The binder covers a surface of a bacterial helix-hairpin-helix domain-containing protein that is formed largely by loops and the helical turns beside them. It is a nanobody (VHH), and it meets this surface with its three complementarity-determining regions (CDRs) and part of its framework.

Target sequence: MLIVSLSGMGFAADGQVDLNAGTAKELQQLPGVGKGLAKRIVDYRTANGPFKTVEDLIKVKGIGKKTFAKIQDRLTVGSSPQAASSE

Starting nanobody sequence: QVQLQESGGGLVQAGGSLRLSCAVSGSIFGIRFQGWYRQAPGKQREFVASIYSSGDTGYRDSVKGRFTISRDNAKNTVYLQMNSLKPEDTAVYYCNAVKANRWSDRSAEDYWGQGTQVTVSS

In silico complex, binder last:
Amino acid sequence: MLIVSLSGMGFAADGQVDLNAGTAKELQQLPGVGKGLAKRIVDYRTANGPFKTVEDLIKVKGIGKKTFAKIQDRLTVGSSPQAASSE
Amino acid sequence: QVQLQESGGGLVQAGGSLRLSCAVSGSIFGIRFQGWYRQAPGKQREFVASIYSSGDTGYRDSVKGRFTISRDNAKNTVYLQMNSLKPEDTAVYYCNAVKANRWSDRSAEDYWGQGTQVTVSS
């Protein structure tokens, strides 16, 4: 289990995925999130705007309460400026 | 404790252009993304465009290729350049800023402007 420091400016540490800055590949690191579901997450935020809470992930088709419960501690909706290197 | 002030709305003929501005002031440290939403009468507010602190952008499909979001960091101002306007773009356009929450990375502080009317006539 990765420990994420919330001190200072950084929010995205190793082991957490930023729902808004994370690439489809990075999103697939989450248990229960494959290529198809990762694409749906990216499509959702593109069409509907950035996620405002991690709980908003449940609005993505195919992500239910069971999957969210497994991954919620690995999610963030804020990232440090170093996440600007999105690919 | 973030203030947003929109400007640049108005009446324009179909096919025309407008540029909306959103000046951001107050406690702006930690803003993660900014964007534009719109709401037509009798409809739900819908996403239009976003720009992240990274510079990455996102757009609603119906505006891609017509609208461009940009940011001037020196002025703390976000712009929405709207080209090839259509009557269905008629709405109140709201500026949005989302700031990091120091106590939790699971939610963000959400701020909205008062809106600016855009009306596109045929």
């Amino acid at each position: 289990m990765l420990i994420v420091s919330l001190s200072g400016m950084g929010f995205a540490a190793d082991g957490q995925v930023d729902l808004n800055a994370g690439t489809a590949k990075e999103l697939q690191q989450l248990p229960g999130v494959g290529k198809g579901l990762a694409k749906r997450i990216v499509d959702y935020r593109t069409a509907n705007g950035p996620f405002k809470t991690v709980e908003d992930l449940i609005k993505v088709k195919g992500i239910g309460k069971k999957t969210f419960a497994k991954i919620q501690d690995r999610l963030t909706v804020g990232s440090s400026p170093q996440a600007a290197s999105s690919e | 404790q973030v203030q947003l002030q929109e400007s640049g709305g108005g009446l324009v003929q179909a096919g025309g252009s407008l540029r909306l501005s959103c000046a951001v002031s107050g406690s702006i440290f930690g803003i993660r993304f900014q964007g534009w939403y719109r709401q037509a009468p009798g409809k739900q507010r819908e996403f239009v465009a976003s720009i992240y602190s990274s510079g990455d952008t996102g757009y609603r499909d119906s505006v891609k290729g017509r609208f461009t979001i940009s940011r001037d960091n020196a002025k703390n101002t976000v712009y929405l350049q709207m080209n090839s306007l259509k009557p269905e773009d008629t709405a109140v356009y709201y500026c949005n800023a989302v700031k990091a929450n120091r106590w939790s990375d699971r939610s963000a502080e959400d701020y909205w402007g008062q809106g600016t009317q855009v009306t596109v006539s045929s």

Residues are numbered sequentially along each chain, not by an antibody scheme, and belong to the binder unless marked as the target's. At the start, CDR1 lies against target N20, P50, G78 and S79, CDR2 touches target N20, and framework F47 covers target A47, N48 and G49. CDR3 runs along target K52 to E55 and Q72 to V77.

All structures and effects on binding described here come from computation rather than measurement. Each trial modifies the working design, the best variant so far, and is compared with it.

## Trial 1: Y52W and Y59I

In CDR2, Y52 rests on target N20 and Y59 grazes target T46. Together, Y52W and Y59I are predicted to be neutral and are not adopted. The larger W52 ring reaches target P50 as well, but the binder shifts and D105 loses its hydrogen bond to target Q16. The gain and loss may offset each other.

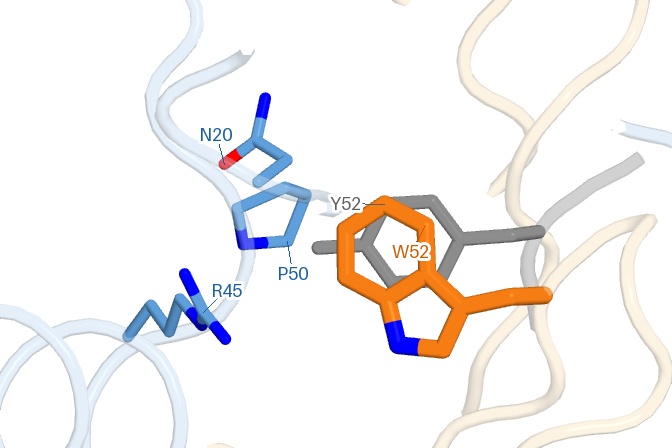
Y52W near target N20, R45 and P50, with the old side chain gray, the new one orange and target residues blue. Throughout, dashed lines are the polar contacts of just the one model drawn; the text follows the consensus of the predictions, so the two can differ.

## Trial 2: R106Y

R106Y replaces a CDR3 arginine that forms salt bridges with target E55 and D73, hydrogen bonds to target Q72, and meets target V54 through packing and a backbone hydrogen bond. The mutation is computed to be unfavorable, and R106 stays. No reliable pose emerges, but tyrosine lacks the positive charge that presumably suits this acidic patch.

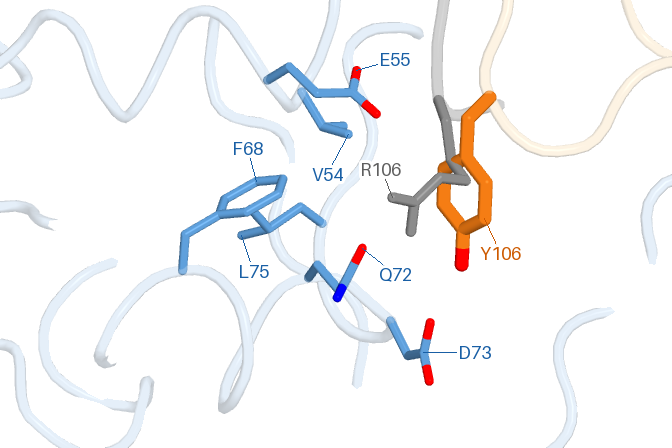
R106Y laid onto the earlier design's pose, near target V54, E55, Q72 and D73.

## Trial 3: R32I

R32 in CDR1 lies against target G78 and hydrogen bonds to the backbone of target S79. R32I is predicted to stabilize the complex and enters the working design. I32 keeps the packing without the hydrogen bond. A compact nonpolar side chain may cover the glycine at less cost than a flexible, charged one.

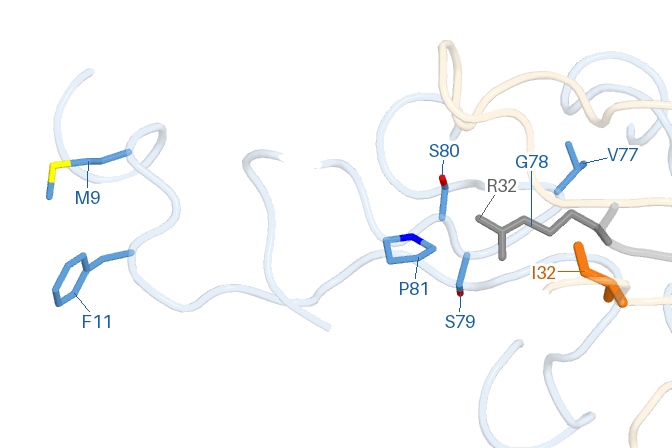
R32I beside target V77, G78 and S79.

## Trial 4: N101G and R102S

N101G and R102S shorten two CDR3 residues that have no persistent target contact. The pair is predicted to be deleterious and is dropped. Neither new residue engages the target, but the binder moves and Y52 loses the packing it has on target P50 in the working design. The effect is probably indirect, perhaps through loop shape or flexibility.

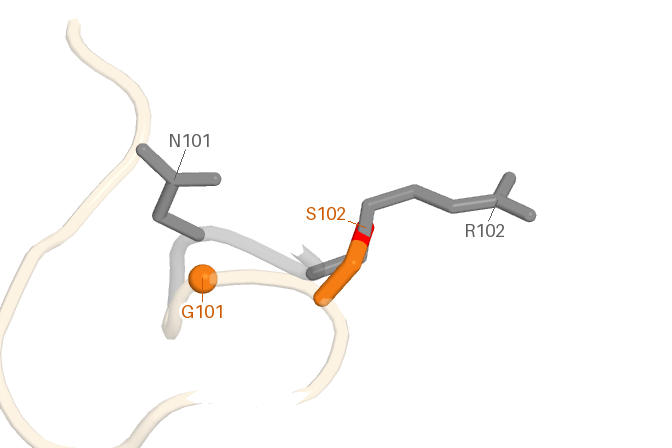
N101G and R102S, with the old binder laid onto the new pose and no target residue close enough to draw.

## Trial 5: Q34T and D105R

Q34 in CDR1 has no stable target contact. D105 in CDR3 hydrogen bonds to target Q16, rests on target T76 and makes backbone hydrogen bonds with target T76 and V77. Combining Q34T with D105R is computed to be favorable, and both are carried forward. R105 keeps all but the target Q16 bond, T34 makes no steady contact, and N96 gains a hydrogen bond to target K52. Positive charge may suit the vicinity of target D73, although neither mutation is tested alone.

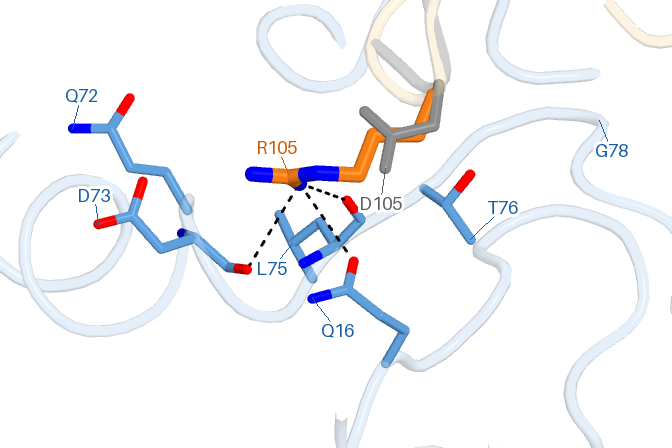
D105R among target Q16, D73, L75 and T76.

## Trial 6: F33M, R105Q and A108G

F33 in CDR1 rests on target P50, R105 lies along target T76 and V77, and A108 in CDR3 pairs its backbone with that of target K52. F33M, R105Q and A108G are jointly predicted to destabilize the complex and are not kept. In a shifted pose, M33 and G108 preserve the old contacts, while Q105 reaches target S79 but loses the backbone bond to target T76. That loss or the flexibility of glycine could contribute.

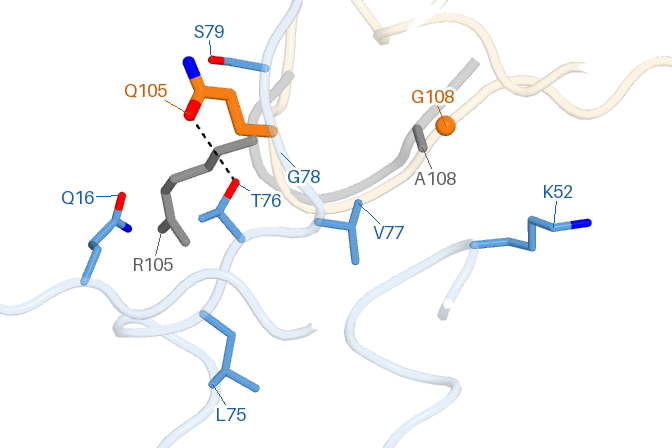
R105Q and A108G with target K52, T76, V77 and S79.

## Trial 7: I32L, F33D and G58S

I32L and F33D change the CDR1 residues covering target G78 and P50, while G58S adds a side chain where CDR2 skims target T46. The set is predicted to be strongly deleterious and is discarded. Its pose is too uncertain to assign contacts. A charge against the nonpolar proline and the loss of glycine at position 58 are both plausible costs.

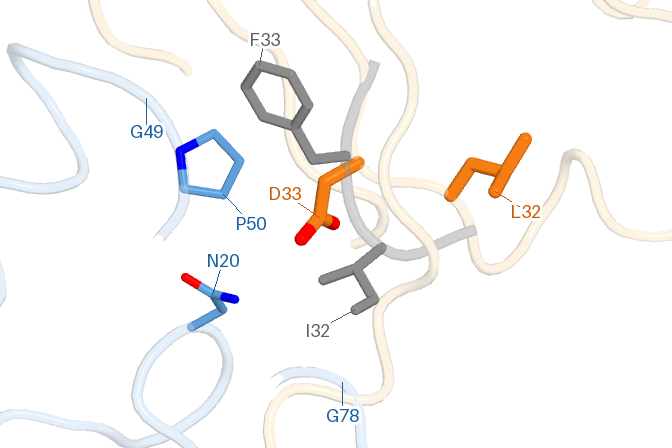
F33D and I32L laid onto the earlier design's pose, near target N20, P50 and G78.

## Trial 8: D110R

D110 in CDR3 packs against target K52 and forms a salt bridge with it. D110R is computed to be highly unfavorable, leaving the working design unchanged. The variant has no dependable pose, but the charge reversal likely turns attraction to the lysine into repulsion.

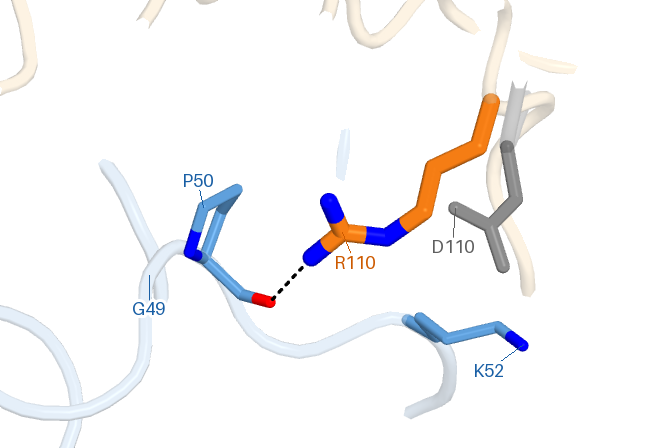
D110R near target G49, P50 and K52.

## Trial 9: F29L, Y52G and D110E

F29 in CDR1 has no lasting target contact, Y52 rests on target P50, and D110 pairs with target K52. F29L, Y52G and D110E together are predicted to be beneficial, and all join the working design. The pose shifts, L29 and G52 make no steady contact, and N96 loses its bond to target K52. E110 retains the packing and salt bridge. Its longer reach may suit the lysine, but its contribution is not isolated.

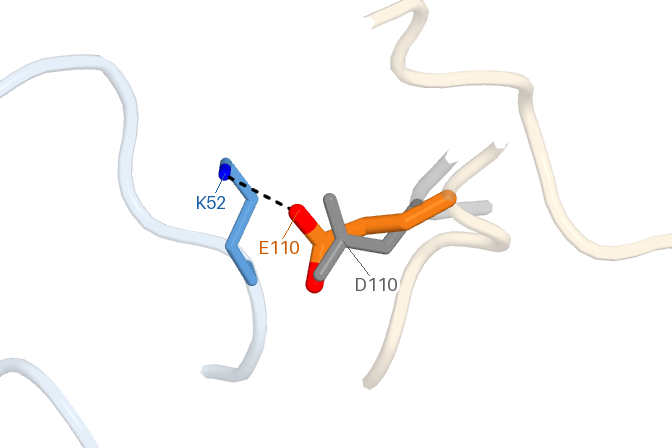
D110E beside target K52.

## Trial 10: F33A

F33A removes a CDR1 ring that now lies against target N20 and P50. The mutation is predicted to stabilize the complex and is retained. A33 only brushes target P50, so the contacts do not explain the gain. A small side chain may let neighboring residues settle more easily.

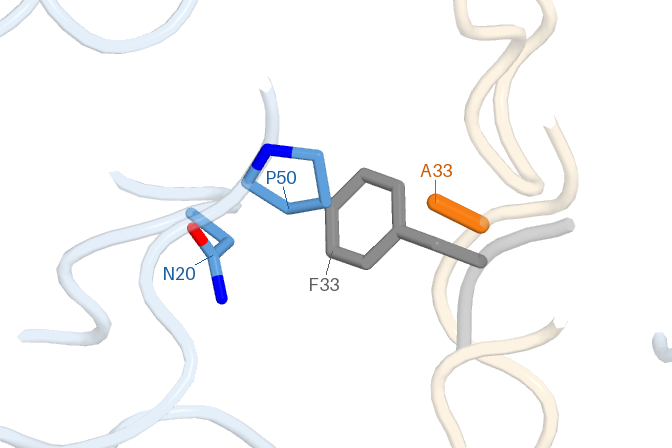
F33A beside target N20 and P50.

## Trial 11: R106H and A108G

R106 engages target V54, E55 and Q72, and A108 shares a backbone hydrogen bond with target K52. Introducing R106H and A108G is predicted to destabilize the complex greatly, so neither is adopted. Both backbone bonds survive and N96 regains its bond to target K52, but H106 loses the salt bridge to target E55 and the bond to the side chain of target Q72. Histidine is probably too short and too weakly charged, and G108 may add to the cost.

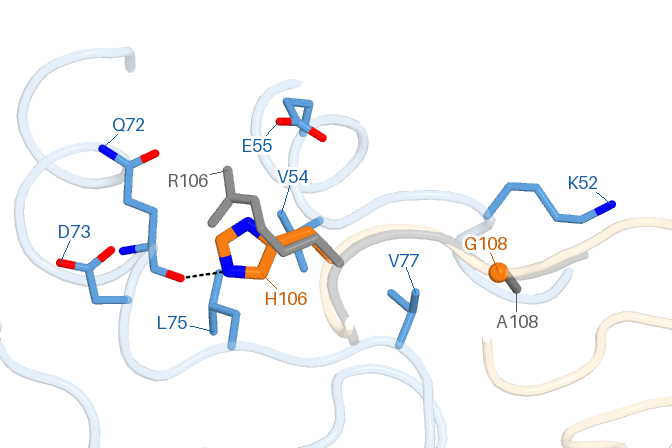
R106H and A108G with target K52, V54, E55 and Q72.

## Trial 12: I31A and R105N

I31A trims a CDR1 residue with no steady target contact, and R105N replaces a residue whose backbone bonds to target T76 and V77. This variant is computed to be unfavorable and is set aside. N105 hydrogen bonds to target Q16 and packs against target T76, but loses the backbone bond to the latter, as Q105 does. That loss may matter, as may weaker internal support for CDR1.

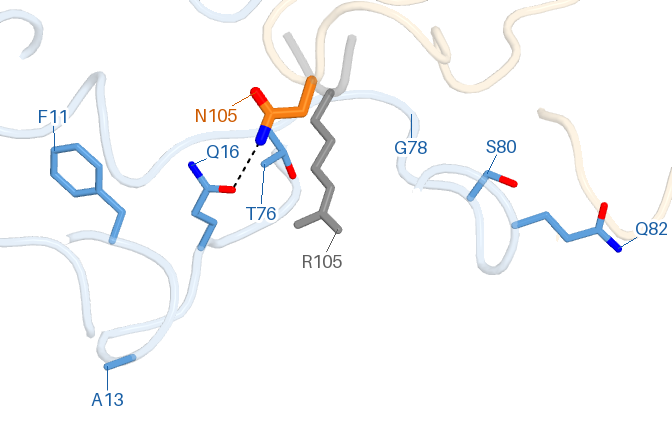
R105N near target Q16, T76 and G78.

## Trial 13: G58H

G58H places a ring where CDR2 makes only glancing contact with target T46. It is predicted to be strongly deleterious, and glycine remains. H58 adds no substantial contact, while neighboring Y59 loses its backbone hydrogen bond with target T46. Glycine may permit a close approach or backbone shape that a side chain disturbs.

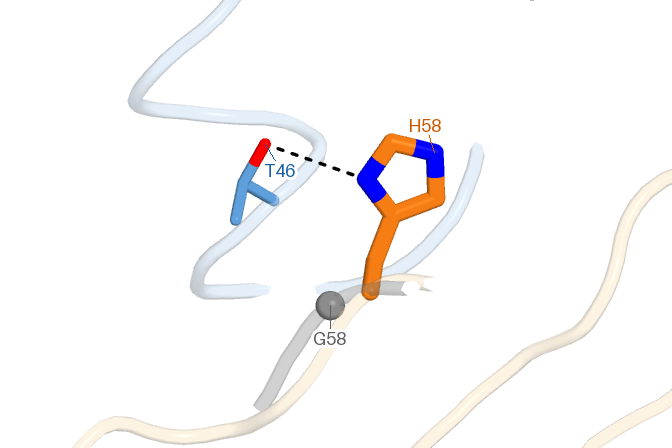
G58H beside target T46.

## Trial 14: L29F and G52Y

Neither L29 in CDR1 nor G52 in CDR2 holds a target contact. L29F and G52Y, which restore the starting residues, are computed to be favorable and pass into the working design. F29 meets target P81, and Y52 covers target P50 while hydrogen bonding to the backbone of target R45. I32 also gains packing on target N20, and V98 on target P50. The rings may fit better now that position 33 is small, though their separate contributions are unknown.

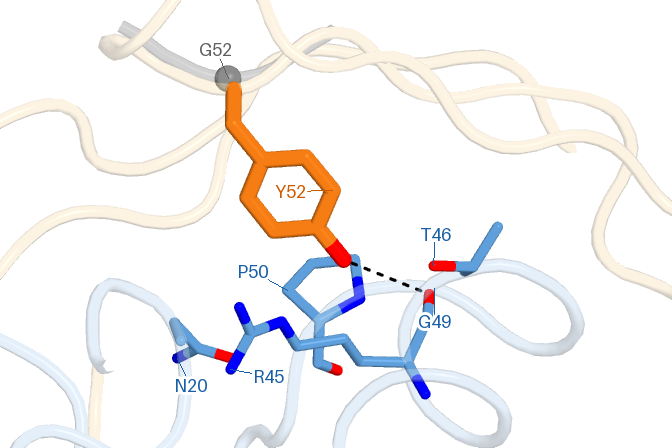
G52Y among target N20, R45 and P50.

## Trial 15: T57S, S107G and E110P

T57 in CDR2 grazes target T46, S107 in CDR3 lightly touches target K52, T53 and V77, and E110 forms the salt bridge to target K52. T57S, S107G and E110P are predicted to destabilize the complex severely and are rejected. The binder shifts, bringing Y52 against target N20. The light contacts persist, but P110 no longer engages the lysine. The missing salt bridge is a likely cause, possibly compounded by altered CDR3 geometry.

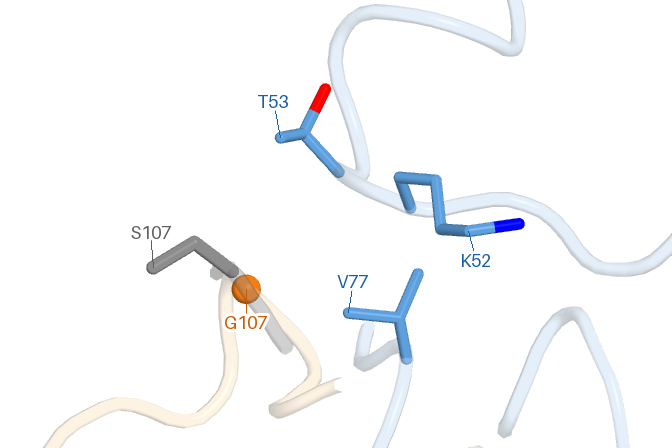
S107G near target K52, T53 and V77.

## Trial 16: G58Q, R106Q and S107M

G58 skims target T46, R106 holds target V54, E55 and Q72, and S107 brushes target K52, T53 and V77. The combination of G58Q, R106Q and S107M is computed to be highly unfavorable and is not retained. Q58 packs against and hydrogen bonds to target T46, M107 adds no contact, and Q106 loses the salt bridge. As the pose moves, I32, A33 and Y52 each lose a contact. These losses probably outweigh what Q58 gains.

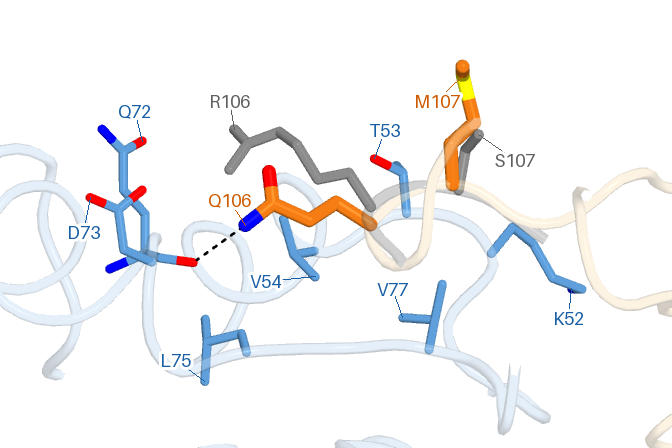
R106Q and S107M with target K52, T53, V54 and Q72.

## Trial 17: Y52W and G58F

Y52W and G58F enlarge two CDR2 residues, the first contacting target R45 and P50 and the second just reaching target T46. The pair is predicted to be strongly deleterious, and the working design stands. Both rings pack against the target in a shifted pose, and Y37 and S107 gain contacts. However, hydrogen bonds from positions 52, 59 and 105 to target R45, T46 and T76, respectively, disappear. The added bulk appears to displace the binder.

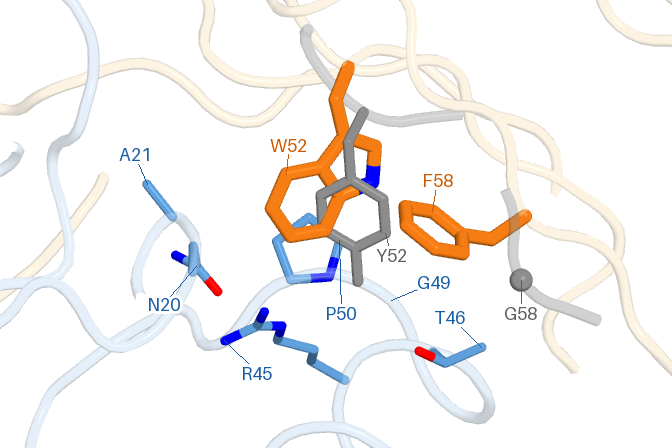
Y52W and G58F near target N20, R45, T46 and P50.

## Trial 18: Y52E and G58Y

Y52E puts an acid in place of the ring contacting target R45 and P50, and G58Y adds a ring near target T46. They are predicted to destabilize the complex greatly and are not carried forward. The binder shifts, E52 only grazes target N20, and Y58 finds no steady contact. I32 and A33 lose packing, and Y59 again loses its backbone bond. Both the missing ring at 52 and the bulk at 58 could be responsible.

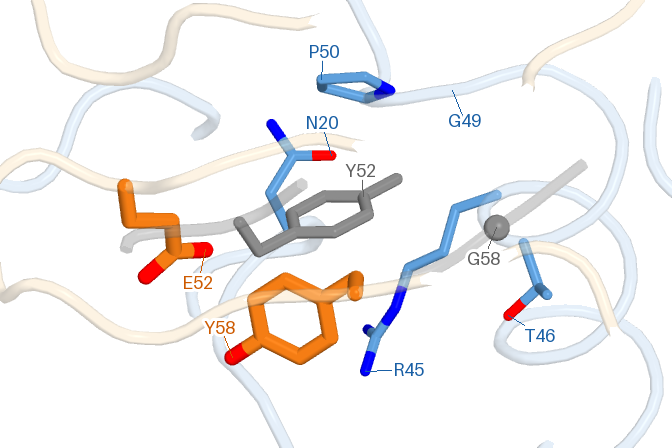
Y52E and G58Y near target N20, R45, T46 and P50.

## The final design

The best design overall is the variant from trial 14, which differs from the start by R32I, F33A, Q34T, D105R and D110E. It is computed to be far more favorable than the start, and its interface is predicted with confidence.

Final sequence: QVQLQESGGGLVQAGGSLRLSCAVSGSIFGIIATGWYRQAPGKQREFVASIYSSGDTGYRDSVKGRFTISRDNAKNTVYLQMNSLKPEDTAVYYCNAVKANRWSRRSAEEYWGQGTQVTVSS

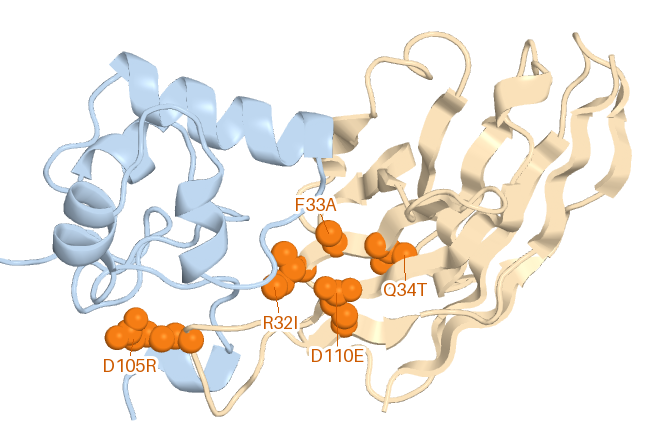
The final complex, with the target pale blue, the binder pale orange and side chains that differ from the start as orange spheres.

## What the target wants from a binder

The predictions favor a CDR3 that combines backbone pairing with complementary charge. Positions 105, 106 and 108 bond to the backbone of target V77, V54 and K52, respectively. Position 106 prefers arginine, which reaches target E55 and Q72, and position 110 prefers an acidic side chain facing target K52. Arginine at 105, alanine at 108 and glutamate over aspartate at 110 are supported only by combined mutations.

Elsewhere, the predictions favor closely fitted nonpolar packing: isoleucine at 32 against target N20 and G78, and a small alanine at 33 against target P50. In that setting, aromatic F29 and Y52 are favored as a pair. Framework F47 covers target A47 to G49 and Y37 hydrogen bonds to target K52, though neither is varied. Glycine is preferred at 58, beside the backbone bond between Y59 and target T46.

The changes to avoid are replacing R106, removing or reversing the negative charge at 110, and adding a side chain at 58. Every variant without G58 is predicted to bind far more weakly, even when it makes new contacts, although only histidine is tested alone. The predictions also caution against new glycines in CDR3, which appear only in unfavorable combinations.